User: The target is BTB/POZ domain-containing protein KCTD7, from Neognathae.

Target sequence: MVVVTGQNKVSATPDDAMSSSDAEDDFQEPATPTATQAAQALPLLPQQFPEVVPLNVGGMFFTTRLSTLRRYEDTMLAAMFSGRHYIPTDAEGRYFIDRDGTYFGDILNFLRSGELPPRERVRSVYKEAQYYSIGPLLDNLEDIQPLKGEKVRQAFLGLMPYYKDHLERIIEIAKLRAMQRKARFAKLKVCVFKEEMPITPYECPHFNSLRFERSESEAKLFEHHCEVDVSFGPWEAVADVYDLLHCIVTDLSARGITVDHQCIGVCDKHLINHYYCKRPIYEFKITWW

Starting minibinder: SRRREERKRREEEAKRKLRKYLKEHLKKMRPLFKELAEIAKSGDDSPENEERMEEIMEEMEELRKRRAKATREYMRFIARN

Structure prediction before any mutation:
């Protein structure tokens, strides 16, 4: 934040001492900033900004109207350029903001006309919009890709209470196998299923699903474990299993781990009466380097 | 912003409603599993026990369908909100 001691700097010009805009009875309540923000300024010489404002944002230069900077009253830019704060200038008189200026043009374009950045800059612009507290821009960016999709993806994963635990288990098993074989990759079998089988009970996260709390005979009769290393299920969403596989690949890729997968068949274990497990089994090839 | 906070509040309320529904779903499923286990453990394959097991499995399937519908509606809400 480029902000100053409640101000009232004697400006670099000789006429600052008697500026008509410095009088306390001159103070104008702009429609944008709140009265409380404006009322806290008590300078002998309030900082007066030109209608066309030259800016230096981390060494990148911009020019825009003061009204653009003040467009939304509850932003850091509106506060900085409210007149209640001193903003230092560079050697050419540009108001200096000590931030990366790479995406500031996108900030200004939103403030000017509501224009949003292209997809490849959305995440970076979102970070700067957070710094400047530009709520309307944050709202709009959260409604477009890639941020909208990431929010939905996280809600999707939230419907599988053991997803993170299972993901860590995959990593653990793959590491052990790669180390034992002195190899850059490992293979493991993963079972993924959408719906609970009739005799495989669904348990909430606080019950140990590996230790179903029933009588010993009841637990033994209905326990079924596919011959796989990790089981994802039951899946509560009706979404395609490939959505879950995509999430696994995405999350492991974020850790620098490459995943290849293919369905290699189904579990054929008999469960009860005429019911057989038909859960698909995927072979995962986990590559570290 | 106030809009982001209202959106988060609505999403949290929807999540809380779904979590409550899933709890009630589990309360209904557990006694069905218990009865199914008792019939299977008995080893009694009478027509009456076979019919009861089929009734239990049908009821469990209906409960699963309702759960699936509830989770789909939640995901649709999150995607639109």
């Amino acid at each position: 934040m480029v902000v100053v001691t409640g101000q009232n700097k004697v400006s670099a010009t000789p006429d600052d001492a008697m500026s008509s805009s410095d009088a306390e009875d001159d103070f104008q309540e702009p429609a944008t900033p709140t009265a409380t923000q404006a009322a806290q300024a008590l300078p002998l010489l309030p900082q007066q900004f030109p209608e066309v404002v030259p800016l230096n944002v981390g060494g990148m230069f911009f020019t825009t109207r003061l009204s653009t900077l003040r467009r939304y009253e509850d932003t850091m830019l509106a506060a900085m350029f409210s007149g209640r704060h001193y903003i230092p200038t560079d050697a050419e008189g540009r108001y200096f903001i000590d931030r990366d200026g790479t995406y500031f043009g996108d900030i200004l374009n939103f403030l000017r006309s509501g224009e949003l950045p292209p997809r490849e800059r959305v995440r970076s612009v979102y970070k700067e919009a957070q710094y400047y507290s530009i709520g309307p821009l944050l709202d709009n960016l959260e409604d477009i890709q890639p941020l909208k999709g990431e929010k939905v993806r996280q809600a999707f994963l939230g419907l599988m209470p053991y997803y993170k635990d299972h993901l860590e288990r995959i990593i653990e098993i793959a590491k052990l196998r790669a180390m034992q074989r002195k190899a850059r990759f490992a293979k493991l079998k993963v079972c993924v299923f959408k719906e609970e089988m009739p005799i495989t009970p669904y348990e909430c996260p606080h019950f140990n699903s590996l230790r179903f709390e029933r009588s010993e005979s009841e637990a033994k009769l209905f326990e079924h474990h596919c011959e796989v290393d990790v089981s994802f299920g039951p899946w509560e969403a009706v979404a395609d299993v490939y959505d879950l596989l995509h999430c696994i690949v995405t999350d492991l890729s974020a850790r620098g781990i490459t995943v290849d997968h293919q369905c290699i068949g189904v579990c054929d274990k008999h469960l009860i009466n005429h019911y057989y497990c038909k859960r698909p089994i995927y072979e995962f090839k986990i590559t570290w380097w | 912003s106030r809009r982001r906070e209202e959106r988060k509040r609505r999403e949290e309320e929807a999540k809380r409603k779904l979590r409550k529904y899933l709890k009630e779903h589990l309360k209904k499923m557990r006694p069905l599993f218990k009865e199914l286990a008792e019939i299977a453990k008995s080893g009694d394959d009478s027509p009456e026990n076979e019919e009861r097991m089929e009734e239990i499995m049908e009821e469990m399937e209906e409960l699963r369908k309702r759960r699936a519908k509830a989770t789909r509606e939640y995901m649709r809400f999150i995607a639109r909100n």

Expert: All structures and binding outcomes here are computed predictions, not measurements.

User: Does R4I/F33I/L36V/R67Y improve the binder's affinity?

Expert: No, predicted affinity is about steady, so the start remains the working design. Binder position 4 loses salt bridges to target D139 and E142, and position 67 trades its bridge to target E196 for packing on E236. The pose shifts and binder I33 replaces residue 36 against target F222, so new packing may offset the losses.

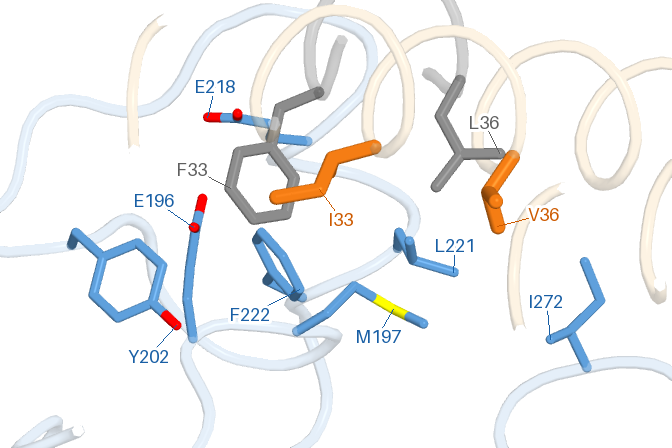
F33I/L36V near target L221, F222 and I272, with old side chains gray, new ones orange and target residues blue. Only one of the repeated predictions is pictured each time, with dashes for its possible hydrogen bonds; only those that persist from model to model count as bonds in the text.

User: Is L18A/E50K/E61V a gain or a loss?

Expert: Seemingly a wash in the prediction, and it is not kept. These binder positions make little contact before or after, which may explain their tolerance.

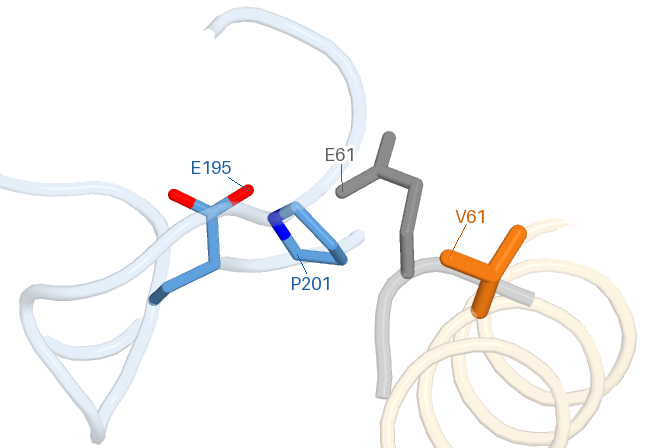
E61V with target E195 and P201.

User: Does L26R/R30F/A40Y improve binding?

Expert: Yes, predicted binding improves, and this becomes the working design. On the binder's first helix, R26 forms a salt bridge with target E236 and Y40 rests against target L221 and I272, where their predecessors hardly reached the target. Binder F30 has no stable contact. The pose shifts, and binder R67 gains a bridge to target E195. Matching charge and added bulk plausibly help, though no mutation is tested alone.

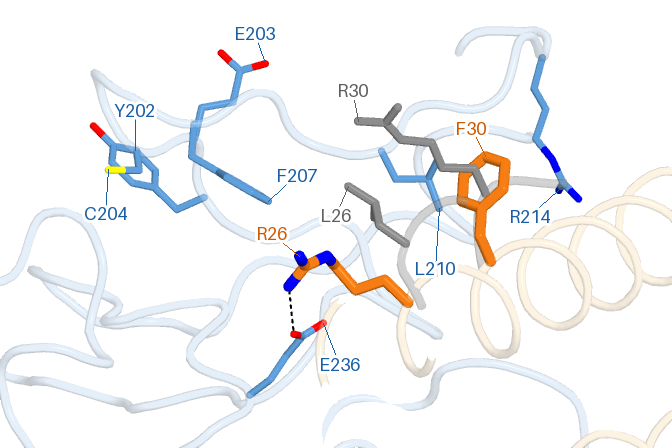
L26R/R30F with target Y202, R214 and E236.

User: What's R67F/N81V likely to do to binding?

Expert: Likely diminish it. Binder F67, on the second helix, lies against target E236 and A237 but cannot reproduce arginine's bridge to target E195 or hydrogen bond to the E236 backbone. A backbone hydrogen bond from binder V81 to target K148 apparently fails to compensate.

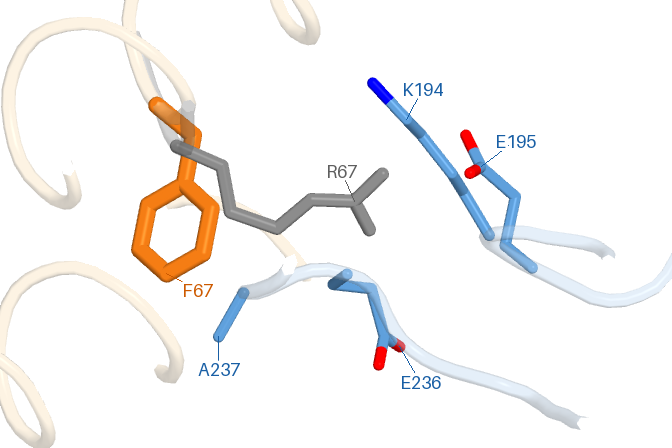
R67F with target E195, E236 and A237.

User: How does R4Y/F30R/K34M alter recognition of the target?

Expert: Predicted recognition worsens. Binder Y4 hydrogen bonds to target Y126 and E142 but gives up both of arginine's salt bridges, and binder R26 loses its bridge as the pose shifts. Binder positions 30 and 34 make no lasting contact, so lost charge pairing is a plausible cause.

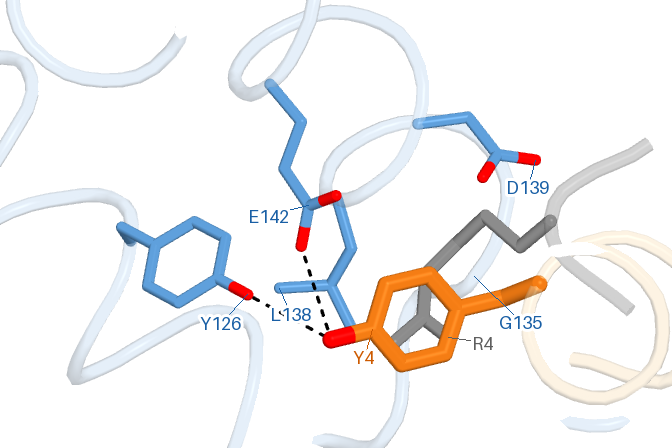
R4Y with target Y126, D139 and E142.

User: Does R64N/R67S/M75F bind more tightly than the working design?

Expert: No, it is predicted to bind far less tightly. The mutations remove two bridges to target E195 and enlarge the side chain facing target F156. The variant cannot be placed reliably, so its contacts are unknown.

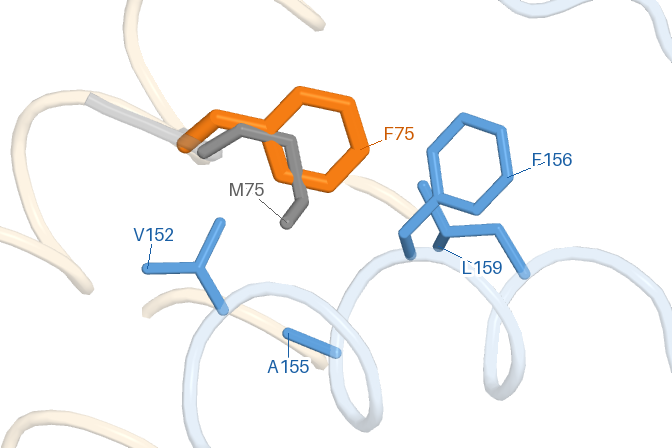
M75F with target A155, F156 and L159.

User: Does S1N/R7G/R67V improve affinity?

Expert: No, predicted affinity drops. Binder N1 loses the hydrogen bond to target D139, G7 the bridges to target E142 and D143, and V67 the bridge to target E195. Glycine may also loosen the helix.

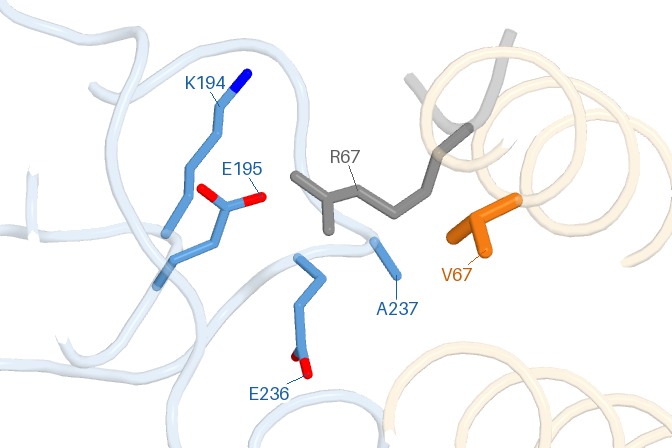
R67V with target E195, E236 and A237.

User: Is R7A/F33L a gain or a loss?

Expert: Seemingly a loss, as modelled. Binder A7 cannot pair with target E142 and D143, while L33 keeps target M197 but leaves E195. Binder R64 also loses its bridge in the shifted pose, so either mutation could be responsible.

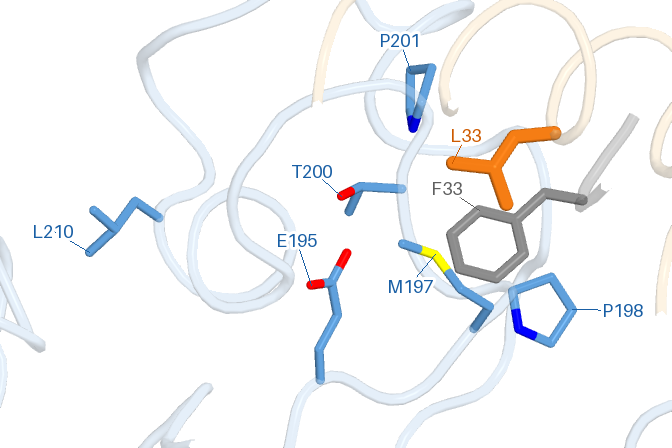
F33L with target E195, M197 and P198.

User: Does R26D/F33D/M75L/R80Y improve binding?

Expert: No, it makes predicted binding worse. Reversing binder position 26's charge removes its bridge to target E236, and binder R4, R7 and R64 each lose a bridge as the pose moves. That seems to outweigh binder D33 pairing with target R214 and L75 spreading across target A155, F156 and L159.

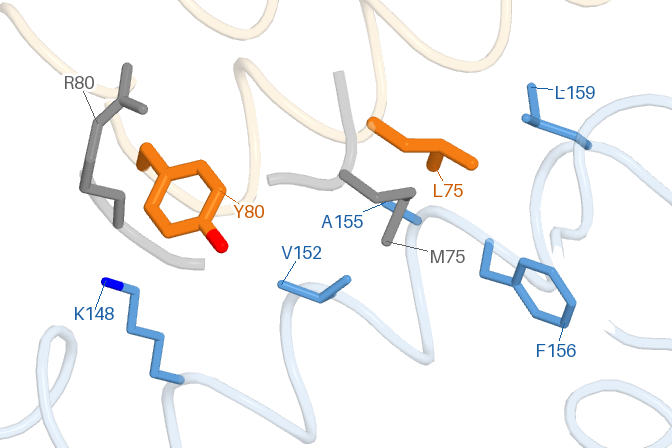
M75L/R80Y with target K148, A155, F156 and L159.

User: What's R3I/R64Y/R72Y likely to do to binding?

Expert: Likely diminish it greatly. Binder positions 3 and 64 lose bridges to target D139 and E195 respectively, although Y64 still lies against E195. Binder position 72 leaves target A239. Removing positive charge probably suits these acidic patches poorly.

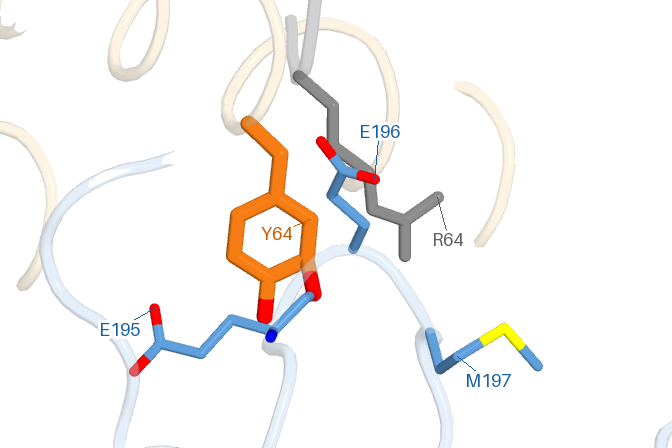
R64Y with target E195, E196 and M197.

User: How does R4Y/K15R alter recognition?

Expert: Modelled recognition worsens. Binder Y4 again exchanges salt bridges for hydrogen bonds to target Y126 and E142, while binder position 15 loses only a glancing contact. Both trials with this tyrosine suggest the site prefers arginine, though neither isolates it.

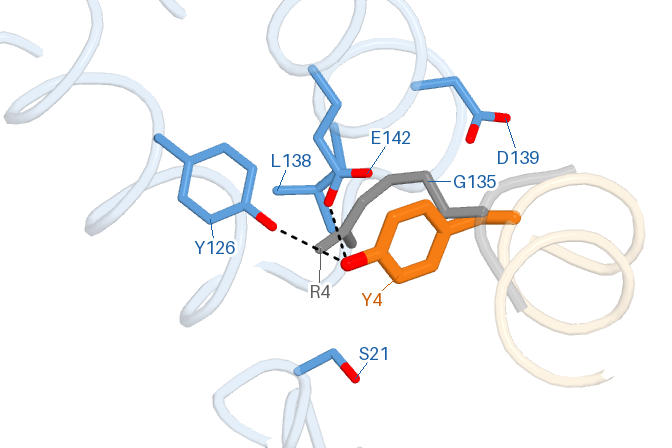
R4Y with target Y126, D139 and E142, the old binder overlaid on the new pose.

User: Does R4G/A79E bind more tightly than the working design?

Expert: No, less tightly in the prediction. Binder G4 only grazes target D139, losing arginine's packing and bridges. Binder E79 keeps the backbone hydrogen bond to target K148 and adds contact with V152, making R4G the likelier cause.

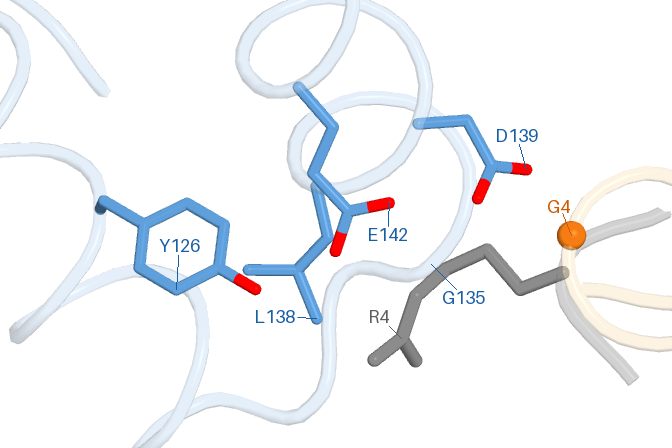
R4G with target L138, D139 and E142.

User: Does R26A/Y74M/I78K improve affinity?

Expert: No, predicted affinity drops sharply, and no trustworthy pose emerges. Alanine cannot bridge to target E236, methionine replaces the ring on target L159, and lysine puts charge where isoleucine met the nonpolar target V152 and A155. Any of these could contribute.

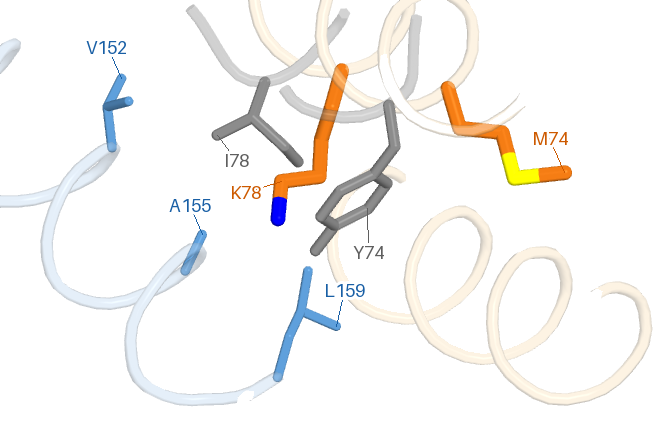
I78K/Y74M with target V152, A155 and L159, the variant overlaid on the earlier design's pose.

User: Is E38R/M75L a gain or a loss?

Expert: Seemingly a gain in predicted binding, and both mutations join the working design. Binder L75 touches target A155 as well as F156, suggesting that branched leucine fits this hydrophobic helix face. Binder K41 also gains contact with target L221, and binder I78 with target K151. Binder R38 has no stable partner, but an indirect contribution remains possible.

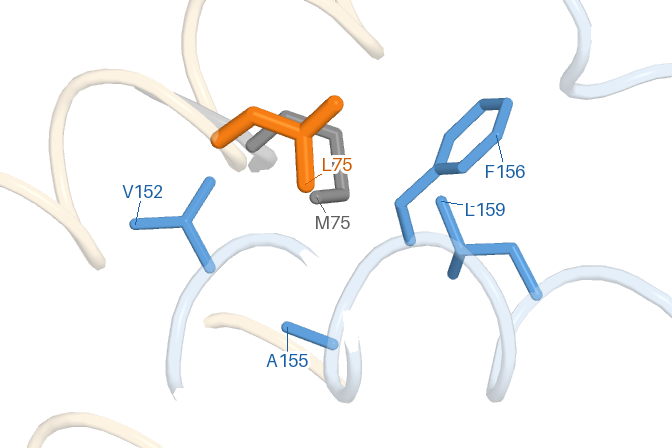
M75L with target V152, A155, F156 and L159.

User: Does R3S/F33K/Y40A/T71V improve binding?

Expert: No, predicted binding is worse. Binder A40 loses the ring's packing on target F222 and I272, and S3 loses a bridge to target D143. Binder K33 leaves target M197 and P198 for I199 and a bridge to E195, while binder V71 stays on target A237. The new bridge apparently cannot repay those losses.

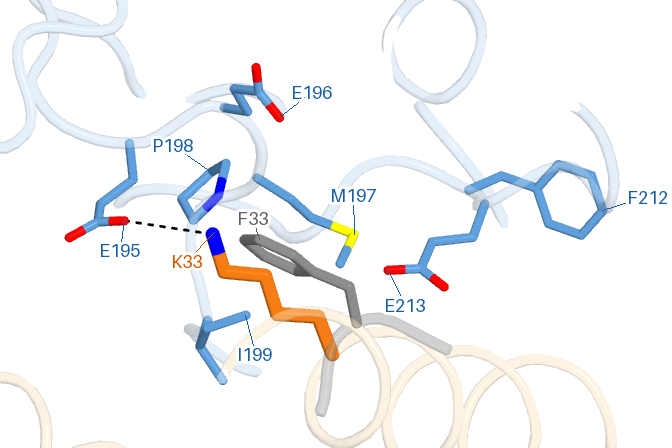
F33K with target E195, M197, P198 and I199.

User: What's E11D/R19Q/A68D/Y74F likely to do to binding?

Expert: Likely enhance it, so this becomes the working design. Binder D68 gains a bridge to target K194 and packs against A239, while binder F74 reaches target A155 as well as L159. Binder D11 keeps the bridge to target K151, and Q19 has no steady partner. The added charge pair and nonpolar contact may both help.

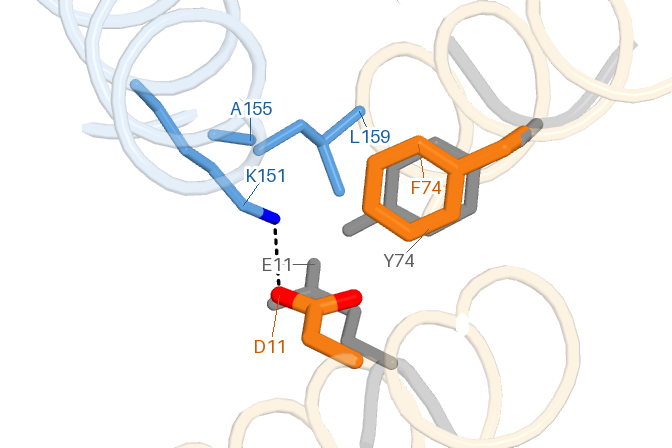
Y74F/E11D with target K151, A155 and L159.

User: How does S1P/R3H/R26F/F30L alter recognition?

Expert: Predicted recognition worsens. Binder F26 and L30 both find target F212, but position 26 loses its bridge to target E236 and position 1 its hydrogen bond to target D139. Hydrophobic contact seems a poor substitute here.

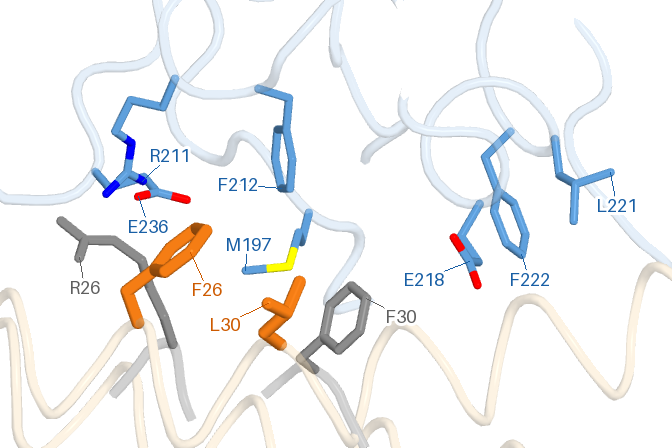
R26F/F30L with target M197, R211, F212 and E236.

User: Which design is best overall?

Expert: The one carrying E11D/R19Q/L26R/R30F/E38R/A40Y/A68D/Y74F/M75L, which is predicted to bind far better than the start, with a confidently modelled interface.

Its sequence: SRRREERKRRDEEAKRKLQKYLKEHRKKMFPLFKELARIYKSGDDSPENEERMEEIMEEMEELRKRRDKATREFLRFIARN

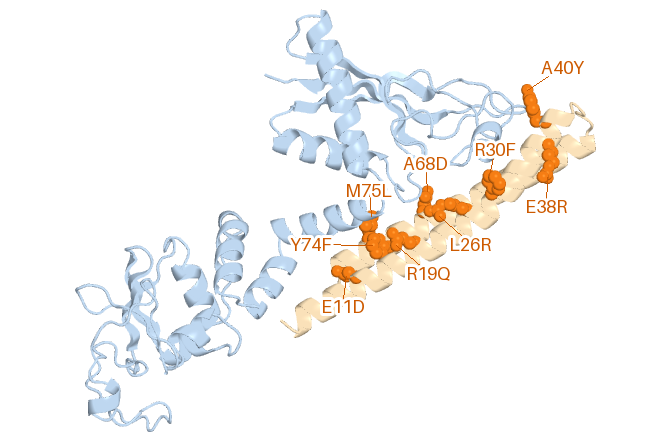
The final complex, with the target pale blue, the binder pale orange and side chains that differ from the start as orange spheres.

User: What does this target want from a binder?

Expert: The predictions favor arginines facing its acidic patches: binder R4 and R7 at target D139, E142 and D143, binder R26 at target E236, and binder R64 and R67 at target E195. Acidic binder residues at 11 and 68 complement target K151 and K194.

They also favor nonpolar binder F74, L75 and I78 along the target helix bearing V152, A155, F156 and L159, with binder rings at 33 and 40 against target M197, P198, F222 and I272.

Because mutations come in groups, these preferences are inferences, and one early trial tolerates replacing binder R4, F33 and R67. Overall, the predictions argue against stripping the interface arginines, shrinking the packing rings, or putting charge against the target's hydrophobic helix face.